# Substitutions in a nanobody against a bacterial ArsR family transcriptional regulator

The target was a bacterial ArsR family transcriptional regulator.

Target sequence: MGFREDVRRAKAFTDESRLAILLALQDGEKCGCSLMELLKISQPTLSHHMKILCDSDLVVCRKDGKWTYYSISPEGVESFKEMISSYTRYDNSRKCCAAKH

Starting nanobody, numbered sequentially rather than by an antibody scheme: QVQLVESGGGLAKPGGSLRLSCVATGTSFRILKAGWYRQAPGKDRELVAEIFVLGFSNYADSVKGRFTISRDDAKNAVYLQMSDLKSEDTAVYYCNIKVFDLDSDSGDNGGYWGQGTRVTVSS

Predicted structure:
């Protein structure tokens, strides 16, 4: 995956509202109306955040009539963990610019 | 799982101020909603103020403009600043906290109550 896509996916976690939405979805699928009532946020605010979460593949959007339902994507979560791991490996045994004697 | 400790109650004169505190302790929880309720002798417990995870606050009409609810998620604390106290505010005040319930099969019923703190407003 390219850096641009990875940055876009990581932005899902840079907002308090999106973190609260993710917490609210951990116990199962919820409709947009339930999320608005639970978190006390407006429909435009919810729609904005859900677009970001769904574009990050962390949340799956399911439309049923007038209502949209949201759930955590297990596949998206695992893919995101793999992405984070790829940037966070380390080996601290090497030193930069050490003087050679 | 979660334990609540209220403090800050006591005796006040009419027009005075008090600040109630509620500190939640426990493992692996995040506060979804917190509220202060009160119960005067012979009356039902009533909502005084509540605050949701993202800051939306709601107040009983009888306290609007005089009381302010706030939360400090780093401390797992909820506060009620009471100003312009009236004798009608005399009651036992209870903290209620609803958490994001990660361990419940039934969903969102993670509410916890404190033991109460007494507020008395008299001349």
């Amino acid at each position: 995956m390219g850096f641009r896509e990875d940055v876009r996916r990581a932005k899902a976690f840079t907002d308090e509202s999106r973190l609260a939405i993710l917490l609210a979805l951990q116990d199962g699928e919820k409709c947009g109306c339930s999320l608005m009532e639970l978190l006390k946020i407006s429909q435009p605010t919810l729609s904005h955040h859900m677009k970001i979460l769904c574009d990050s593949d962390l949340v799956v959007c399911r439309k049923d009539g007038k209502w949209t339902y949201y759930s955590i994507s297990p596949e998206g979560v695992e893919s995101f963990k793999e992405m984070i791991s790829s940037y966070t490996r380390y080996d601290n045994s090497r030193k930069c610019c050490a003087a050679k004697h | 799982q979660v334990q609540l400790v209220e403090s800050g109650g006591g005796l006040a004169k009419p027009g005075g101020s008090l600040r109630l505190s509620c500190v939640a302790t426990g493992t692996s929880f995040r506060i979804l909603k917190a509220g202060w309720y009160r119960q005067a002798p012979g009356k039902d417990r009533e909502l005084v103020a509540e605050i949701f995870v993202l800051g939306f606050s709601n107040y009983a009409d009888s306290v609007k403009g005089r009381f302010t609810i706030s939360r400090d998620d780093a401390k797992n604390a909820v506060y009620l600043q009471m100003s312009d106290l009236k004798s009608e505010d005399t009651a036992v005040y209870y903290c209620n906290i609803k958490v994001f319930d990660l361990d419940s099969d039934s969903g969102d019923n993670g509410g916890y109550w404190g033991q109460g703190t007494r507020v008395t407003v008299s001349s």

All structures and binding effects described here were predicted by computation, not measured in a laboratory.

## Trial 1: F52→L

With F52→L in CDR2, the binder ended up with weaker predicted binding than the starting design. The phenylalanine had rested against target K40, in a loop, where a flat ring could cover the hydrocarbon part of the lysine. Leucine kept the hydrophobicity but gave up that flat face, which may have mattered. The variant could not be placed reliably on the target, so its contacts were unknown.

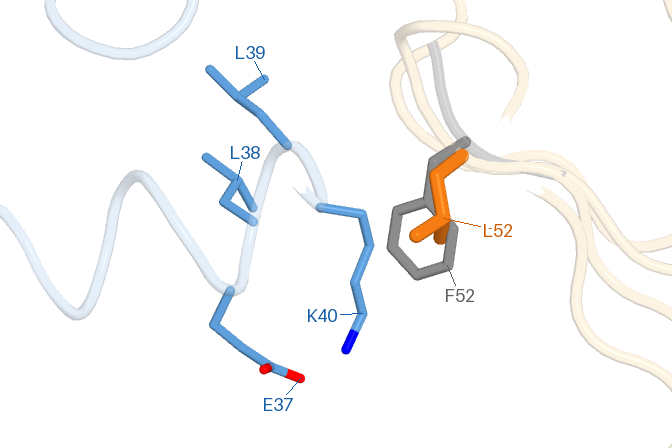
F52→L near target E37, L38, L39 and K40, with the variant laid onto the earlier pose, the old side chain in gray, the new one in orange and target residues in blue. The close-ups each come from a single predicted structure, whose polar contacts are dashed; the discussion ignores those that don't recur across predictions.

## Trial 2: F52→Y/L54→G

There was reason to expect that F52→Y/L54→G made binding much weaker. In the starting design, binder F52 met target K40, while L54, also in CDR2, lay against E16, S17 and A20 on a target helix. Tyrosine added a hydroxyl to the ring, and glycine removed a whole side chain and loosened the backbone. No dependable pose emerged, and this trial alone could not separate the two effects.

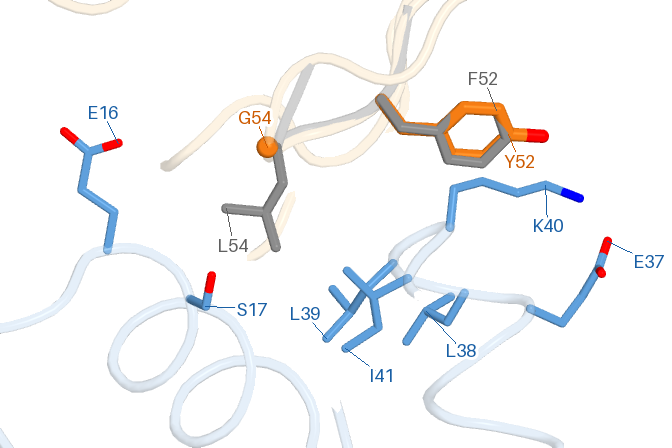
F52→Y/L54→G laid onto the earlier pose, near target E16, S17 and E37 through I41.

## Trial 3: F52→Y/F100→L

What F52→Y/F100→L did, in the prediction, was reduce binding sharply. Binder F100, in CDR3, had covered a hydrophobic patch formed by target L23, A24 and L39. A smaller leucine might have covered it less fully, but the ring beside target K40 changed too, and the variant's position was too uncertain to show which mattered.

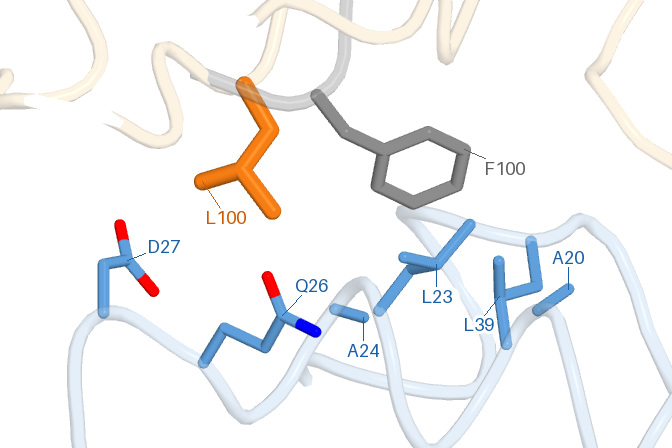
F100→L with target A20, L23, A24, Q26, D27 and L39.

## Trial 4: F52→V/L102→G

Predicted binding after F52→V/L102→G was greatly reduced. The pair took away the binder's ring beside target K40 and the CDR3 leucine that had leaned on target Q26. Less buried surface and a floppier loop were both plausible causes, though there was no trustworthy pose in which to check either.

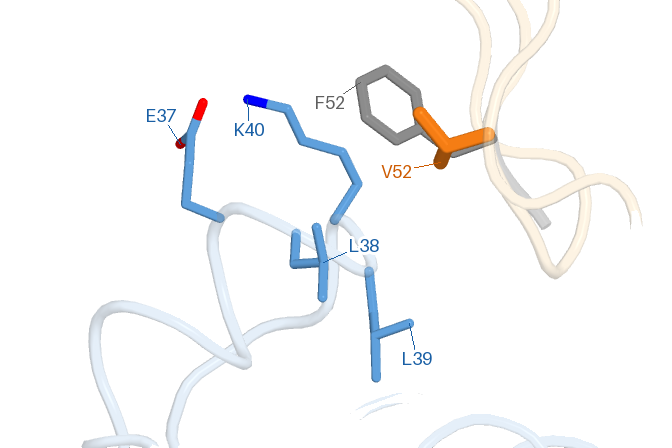
F52→V laid onto the earlier pose, near target E37, L38, L39 and K40.

## Trial 5: F56→Y/F100→Y

The modeled change was F56→Y/F100→Y, and it appeared to impair binding severely. Binder F56, in CDR2, had shared target K40 with F52, and F100 had occupied the hydrophobic patch. Each ring gained only a hydroxyl, but that group needs room and is costly to bury without a hydrogen-bond partner. The complex was poorly defined, and either ring could have been responsible.

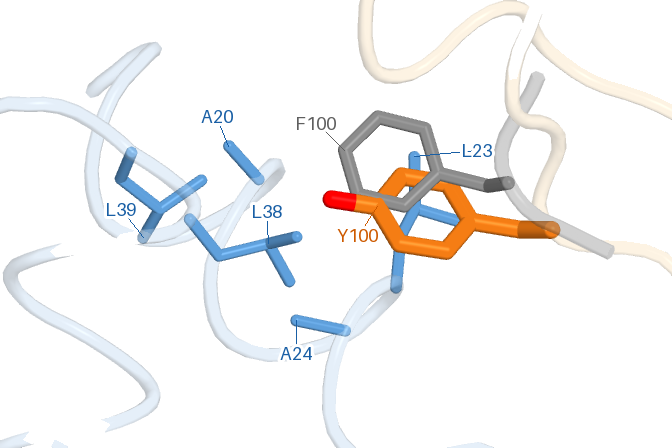
F100→Y with target A20, L23, A24, L38 and L39.

## Trial 6: L54→V

As for L54→V, the binder ended up far worse in predicted binding. Valine is hydrophobic too, but it is shorter and branches next to the backbone. Although the variant had no reliable placement, this single substitution suggested that lying against target E16, S17 and A20 depended on leucine's reach and shape.

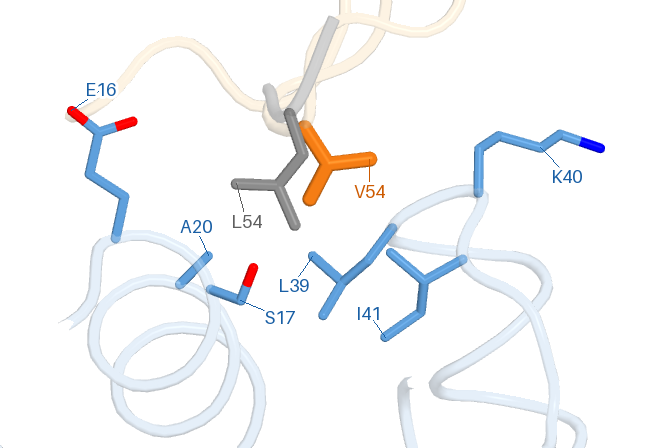
L54→V laid onto the earlier pose, near target E16, S17, A20, L39, K40 and I41.

## Trial 7: V53→L

V53→L was expected to make binding much weaker. This CDR2 valine had sat against target A20, whose small side chain lets a partner come close to the helix. A larger residue may have crowded that approach or disturbed the binder's loop, but the predicted arrangement was too uncertain to tell.

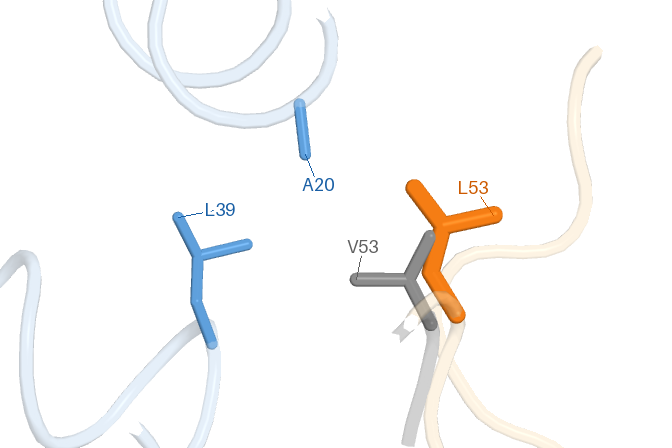
V53→L with target A20 and L39.

## Trial 8: G107→P

G107→P essentially left predicted binding as it was. The CDR3 glycine had made no consistent contact, whereas proline settled against target Q26 and D27, and binder L102 picked up target L23. Meanwhile, binder L54 lost target E16 and binder F100 lost target L39. The gains and losses seemed to cancel, and the starting design remained the current lead.

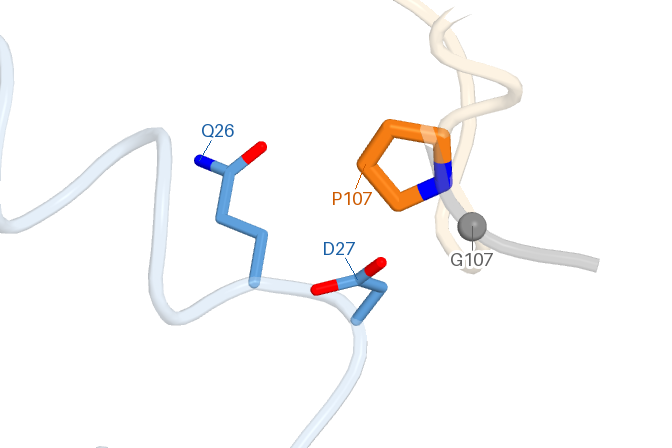
G107→P beside target Q26 and D27, with the old binder laid onto the new pose.

## Trial 9: F52→Y

Predicted binding after F52→Y alone was improved, and this variant became the current lead. Tyrosine lay against target K40 just as phenylalanine had, so the contacts did not explain the gain. It preserved the aromatic face, and its hydroxyl may have suited the polar surroundings of the lysine.

This also clarified trials 2 and 3. Both had contained the same tyrosine, so their predicted losses pointed to L54→G and F100→L, respectively.

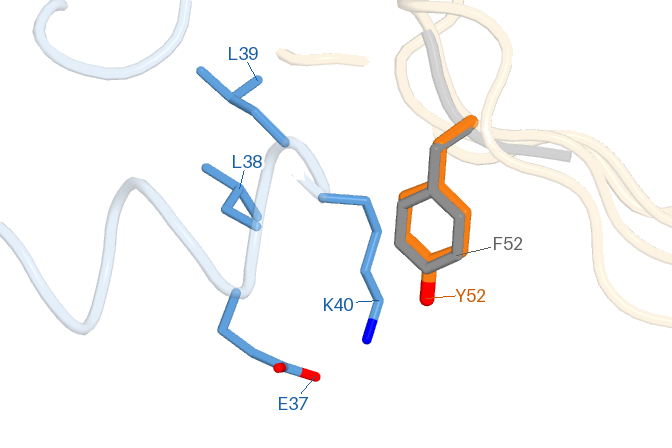
F52→Y with target E37, L38, L39 and K40.

## Trial 10: V53→I/F100→L

V53→I/F100→L, modeled on the lead carrying Y52, appeared to impair binding severely. In that lead, binder F100 spanned target A20, L23, A24 and L39, but leucine held on to only L23. Binder I53 merely grazed target A20, L23 and L39, where valine had sat firmly against A20. The shrunken footprint fitted the idea that the patch needed a broad ring, although the isoleucine could have contributed to the loss.

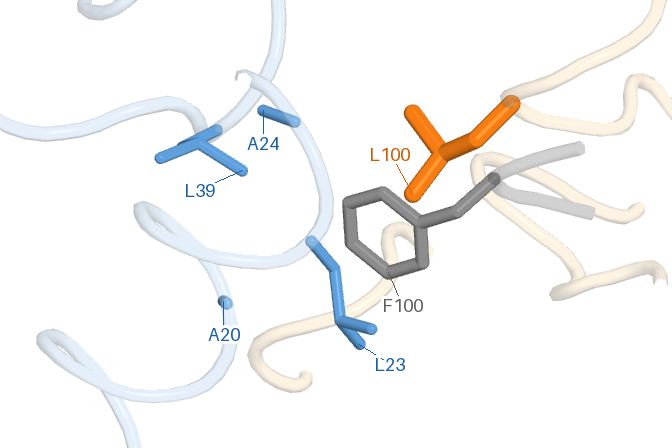
F100→L with target A20, L23, A24 and L39.

## Trial 11: L54→K/F56→E

With L54→K/F56→E, predicted binding ended up far below that of the current lead. On paper the charges looked complementary, since binder position 54 had faced target E16 and position 56 had faced target K40. Yet the model found no convincing pose. The leucine and phenylalanine had probably been using the hydrocarbon portions of those charged residues, and exposed salt bridges would be a poor replacement for that packing.

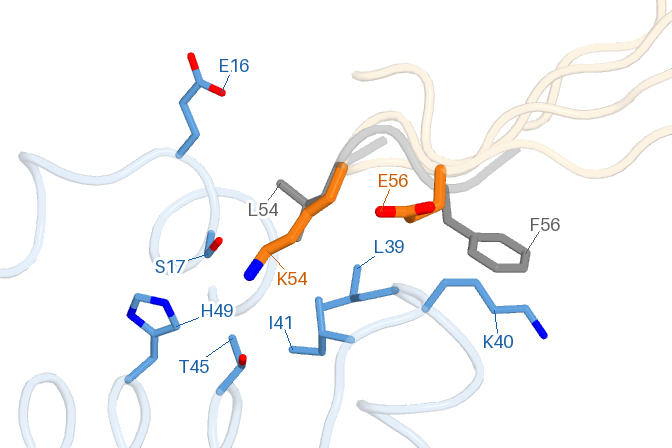
L54→K/F56→E laid onto the earlier pose, near target E16, S17, L39, K40, I41, T45 and H49.

## Trial 12: L54→I/D101→E

There was reason to expect much weaker binding from L54→I/D101→E. Isoleucine kept leucine's volume but moved its branch, changing the shape offered to target E16, S17 and A20. In CDR3, binder D101 had only brushed target Q26, and glutamate lengthened it while keeping the negative charge. The pose was unresolved and the effects inseparable, but the result agreed with a specific preference for leucine at position 54.

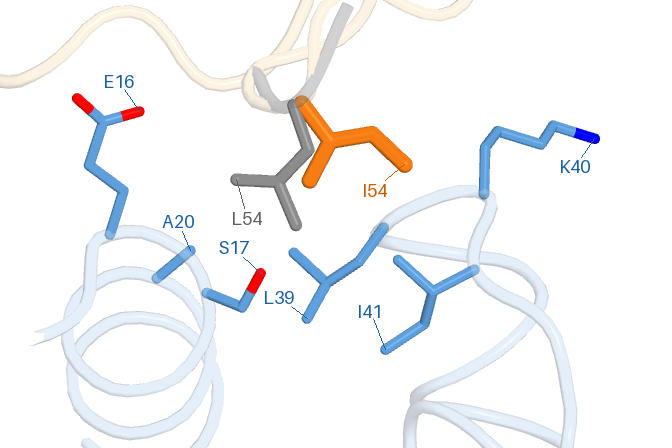
L54→I laid onto the earlier pose, near target E16, S17, A20, L39, K40 and I41.

## Trial 13: F100→L/D108→R

What F100→L/D108→R did was cut predicted binding sharply. Binder D108, in CDR3, had no persistent contact with the target, while F100 covered the hydrophobic patch. The variant could not be positioned with any certainty. Earlier trials made the missing ring the likelier cause, and the charge reversal's own effect stayed unknown.

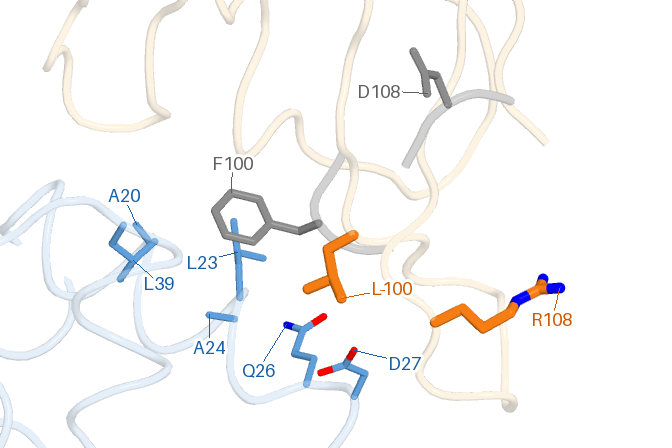
F100→L/D108→R with target A20, L23, A24, Q26, D27 and L39.

## Trial 14: D101→S/L102→R

Computed binding after D101→S/L102→R was improved, and both substitutions joined Y52 in the current lead. Binder D101 had only skimmed target Q26, whereas serine sat against target D27, in a loop. Binder L102 had no longer been making steady contact in the previous lead, and arginine reached lightly to Q26 and D27. Removing a negative charge and adding a positive one near a target aspartate plausibly eased repulsion, though neither substitution could be credited alone.

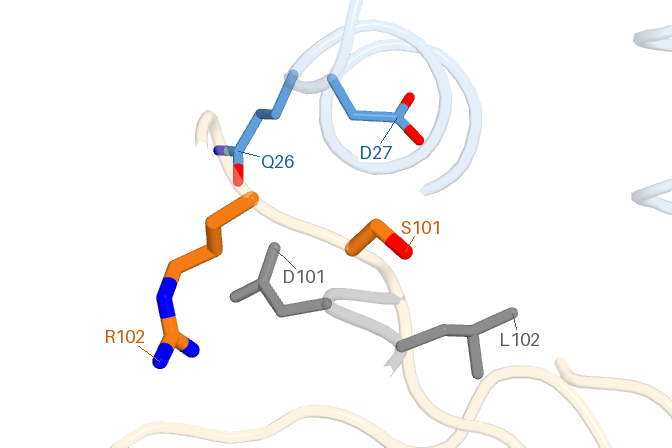
D101→S/L102→R with target Q26 and D27.

## Trial 15: F100→L/D103→N

In the model, F100→L/D103→N appeared to weaken binding greatly. Binder L100 retained target L23 and A24 but lost A20 and L39. Binder N103 gave up the aspartate's faint contacts with target Q26 and D27, and binder S101 also came away from D27. Poorer coverage of the patch may have unsettled the neighboring stretch of CDR3, masking any benefit from neutralizing D103.

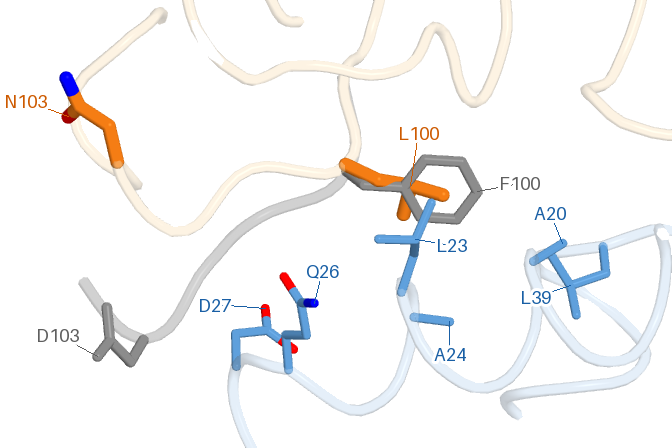
F100→L/D103→N with target A20, L23, A24, Q26, D27 and L39.

## Trial 16: S101→K/D103→S

As for S101→K/D103→S, the binder ended up with better predicted binding, and this variant became the current lead. Lysine lay against target D27 as serine had, and binder S103 kept the aspartate's light touch on Q26 and D27. With the partners unchanged, charge was the likeliest explanation: the pair put a positive group beside D27 and removed another nearby negative one. Their separate contributions were not tested.

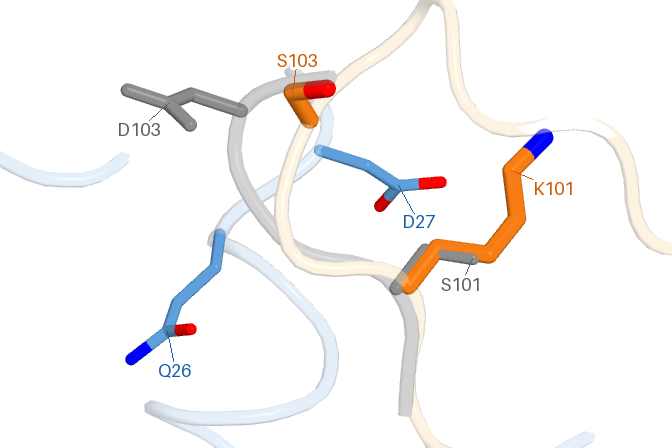
S101→K/D103→S with target Q26 and D27.

## Trial 17: S103→H/S104→H

S103→H/S104→H was expected to make binding neither stronger nor weaker. Both CDR3 serines had been marginal, with S103 brushing target Q26 and D27 and S104 brushing D27. The histidines, bulkier but mostly uncharged at neutral pH, only grazed D27. These positions seemed to lie at a tolerant rim of the interface, and the current lead kept its serines.

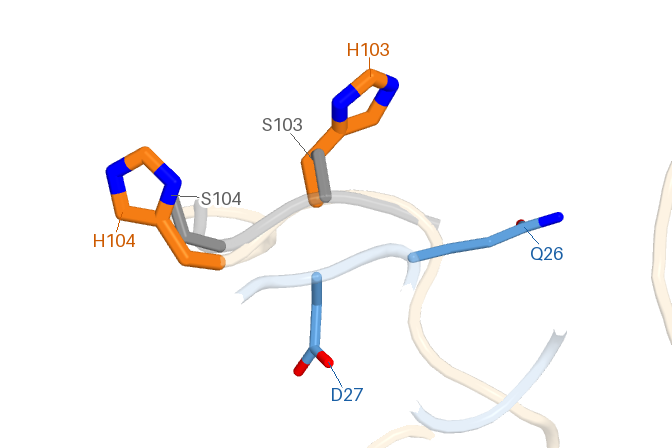
S103→H/S104→H with target Q26 and D27.

## The final design: F52→Y/D101→K/L102→R/D103→S

The best design came from trial 16. Its predicted binding was far better than that of the start, and its interface was modeled with confidence.

Final sequence: QVQLVESGGGLAKPGGSLRLSCVATGTSFRILKAGWYRQAPGKDRELVAEIYVLGFSNYADSVKGRFTISRDDAKNAVYLQMSDLKSEDTAVYYCNIKVFKRSSDSGDNGGYWGQGTRVTVSS

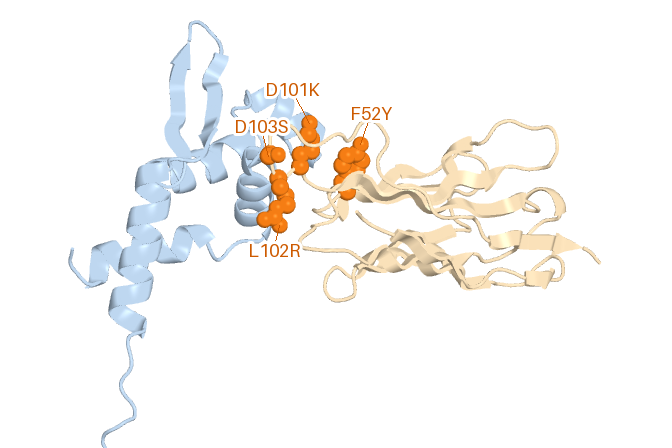
The whole final complex, with the target in pale blue, the binder in pale orange and side chains that differ from the start as orange spheres.

## What this target wants from a binder

The predictions favored a closely fitted hydrophobic center, with binder F100 over target A20, L23, A24 and L39, and binder L54 against target E16, S17 and A20. Every variant that replaced either residue fared far worse, although most carried a second substitution. The small valine was preferred at binder position 53, even though it was not among the final design's main contacts.

Around target K40, the predictions favored aromatic rings: tyrosine at binder position 52, which also met target L38 in the final design, and phenylalanine at 56, which was only ever changed in pairs. In CDR1, R30 and L32 rested against target L23 and L38 and were never varied.

Near target Q26 and D27, the favored CDR3 was less acidic and more positive, with K101 against D27, followed by R102 and a neutral residue at 103. Histidines at 103 and 104, or proline at 107, brought no predicted gain. The changes to avoid, on these predictions, were shrinking the aromatic residues, reshaping L54, enlarging V53 and trading hydrophobic packing for apparent charge pairs.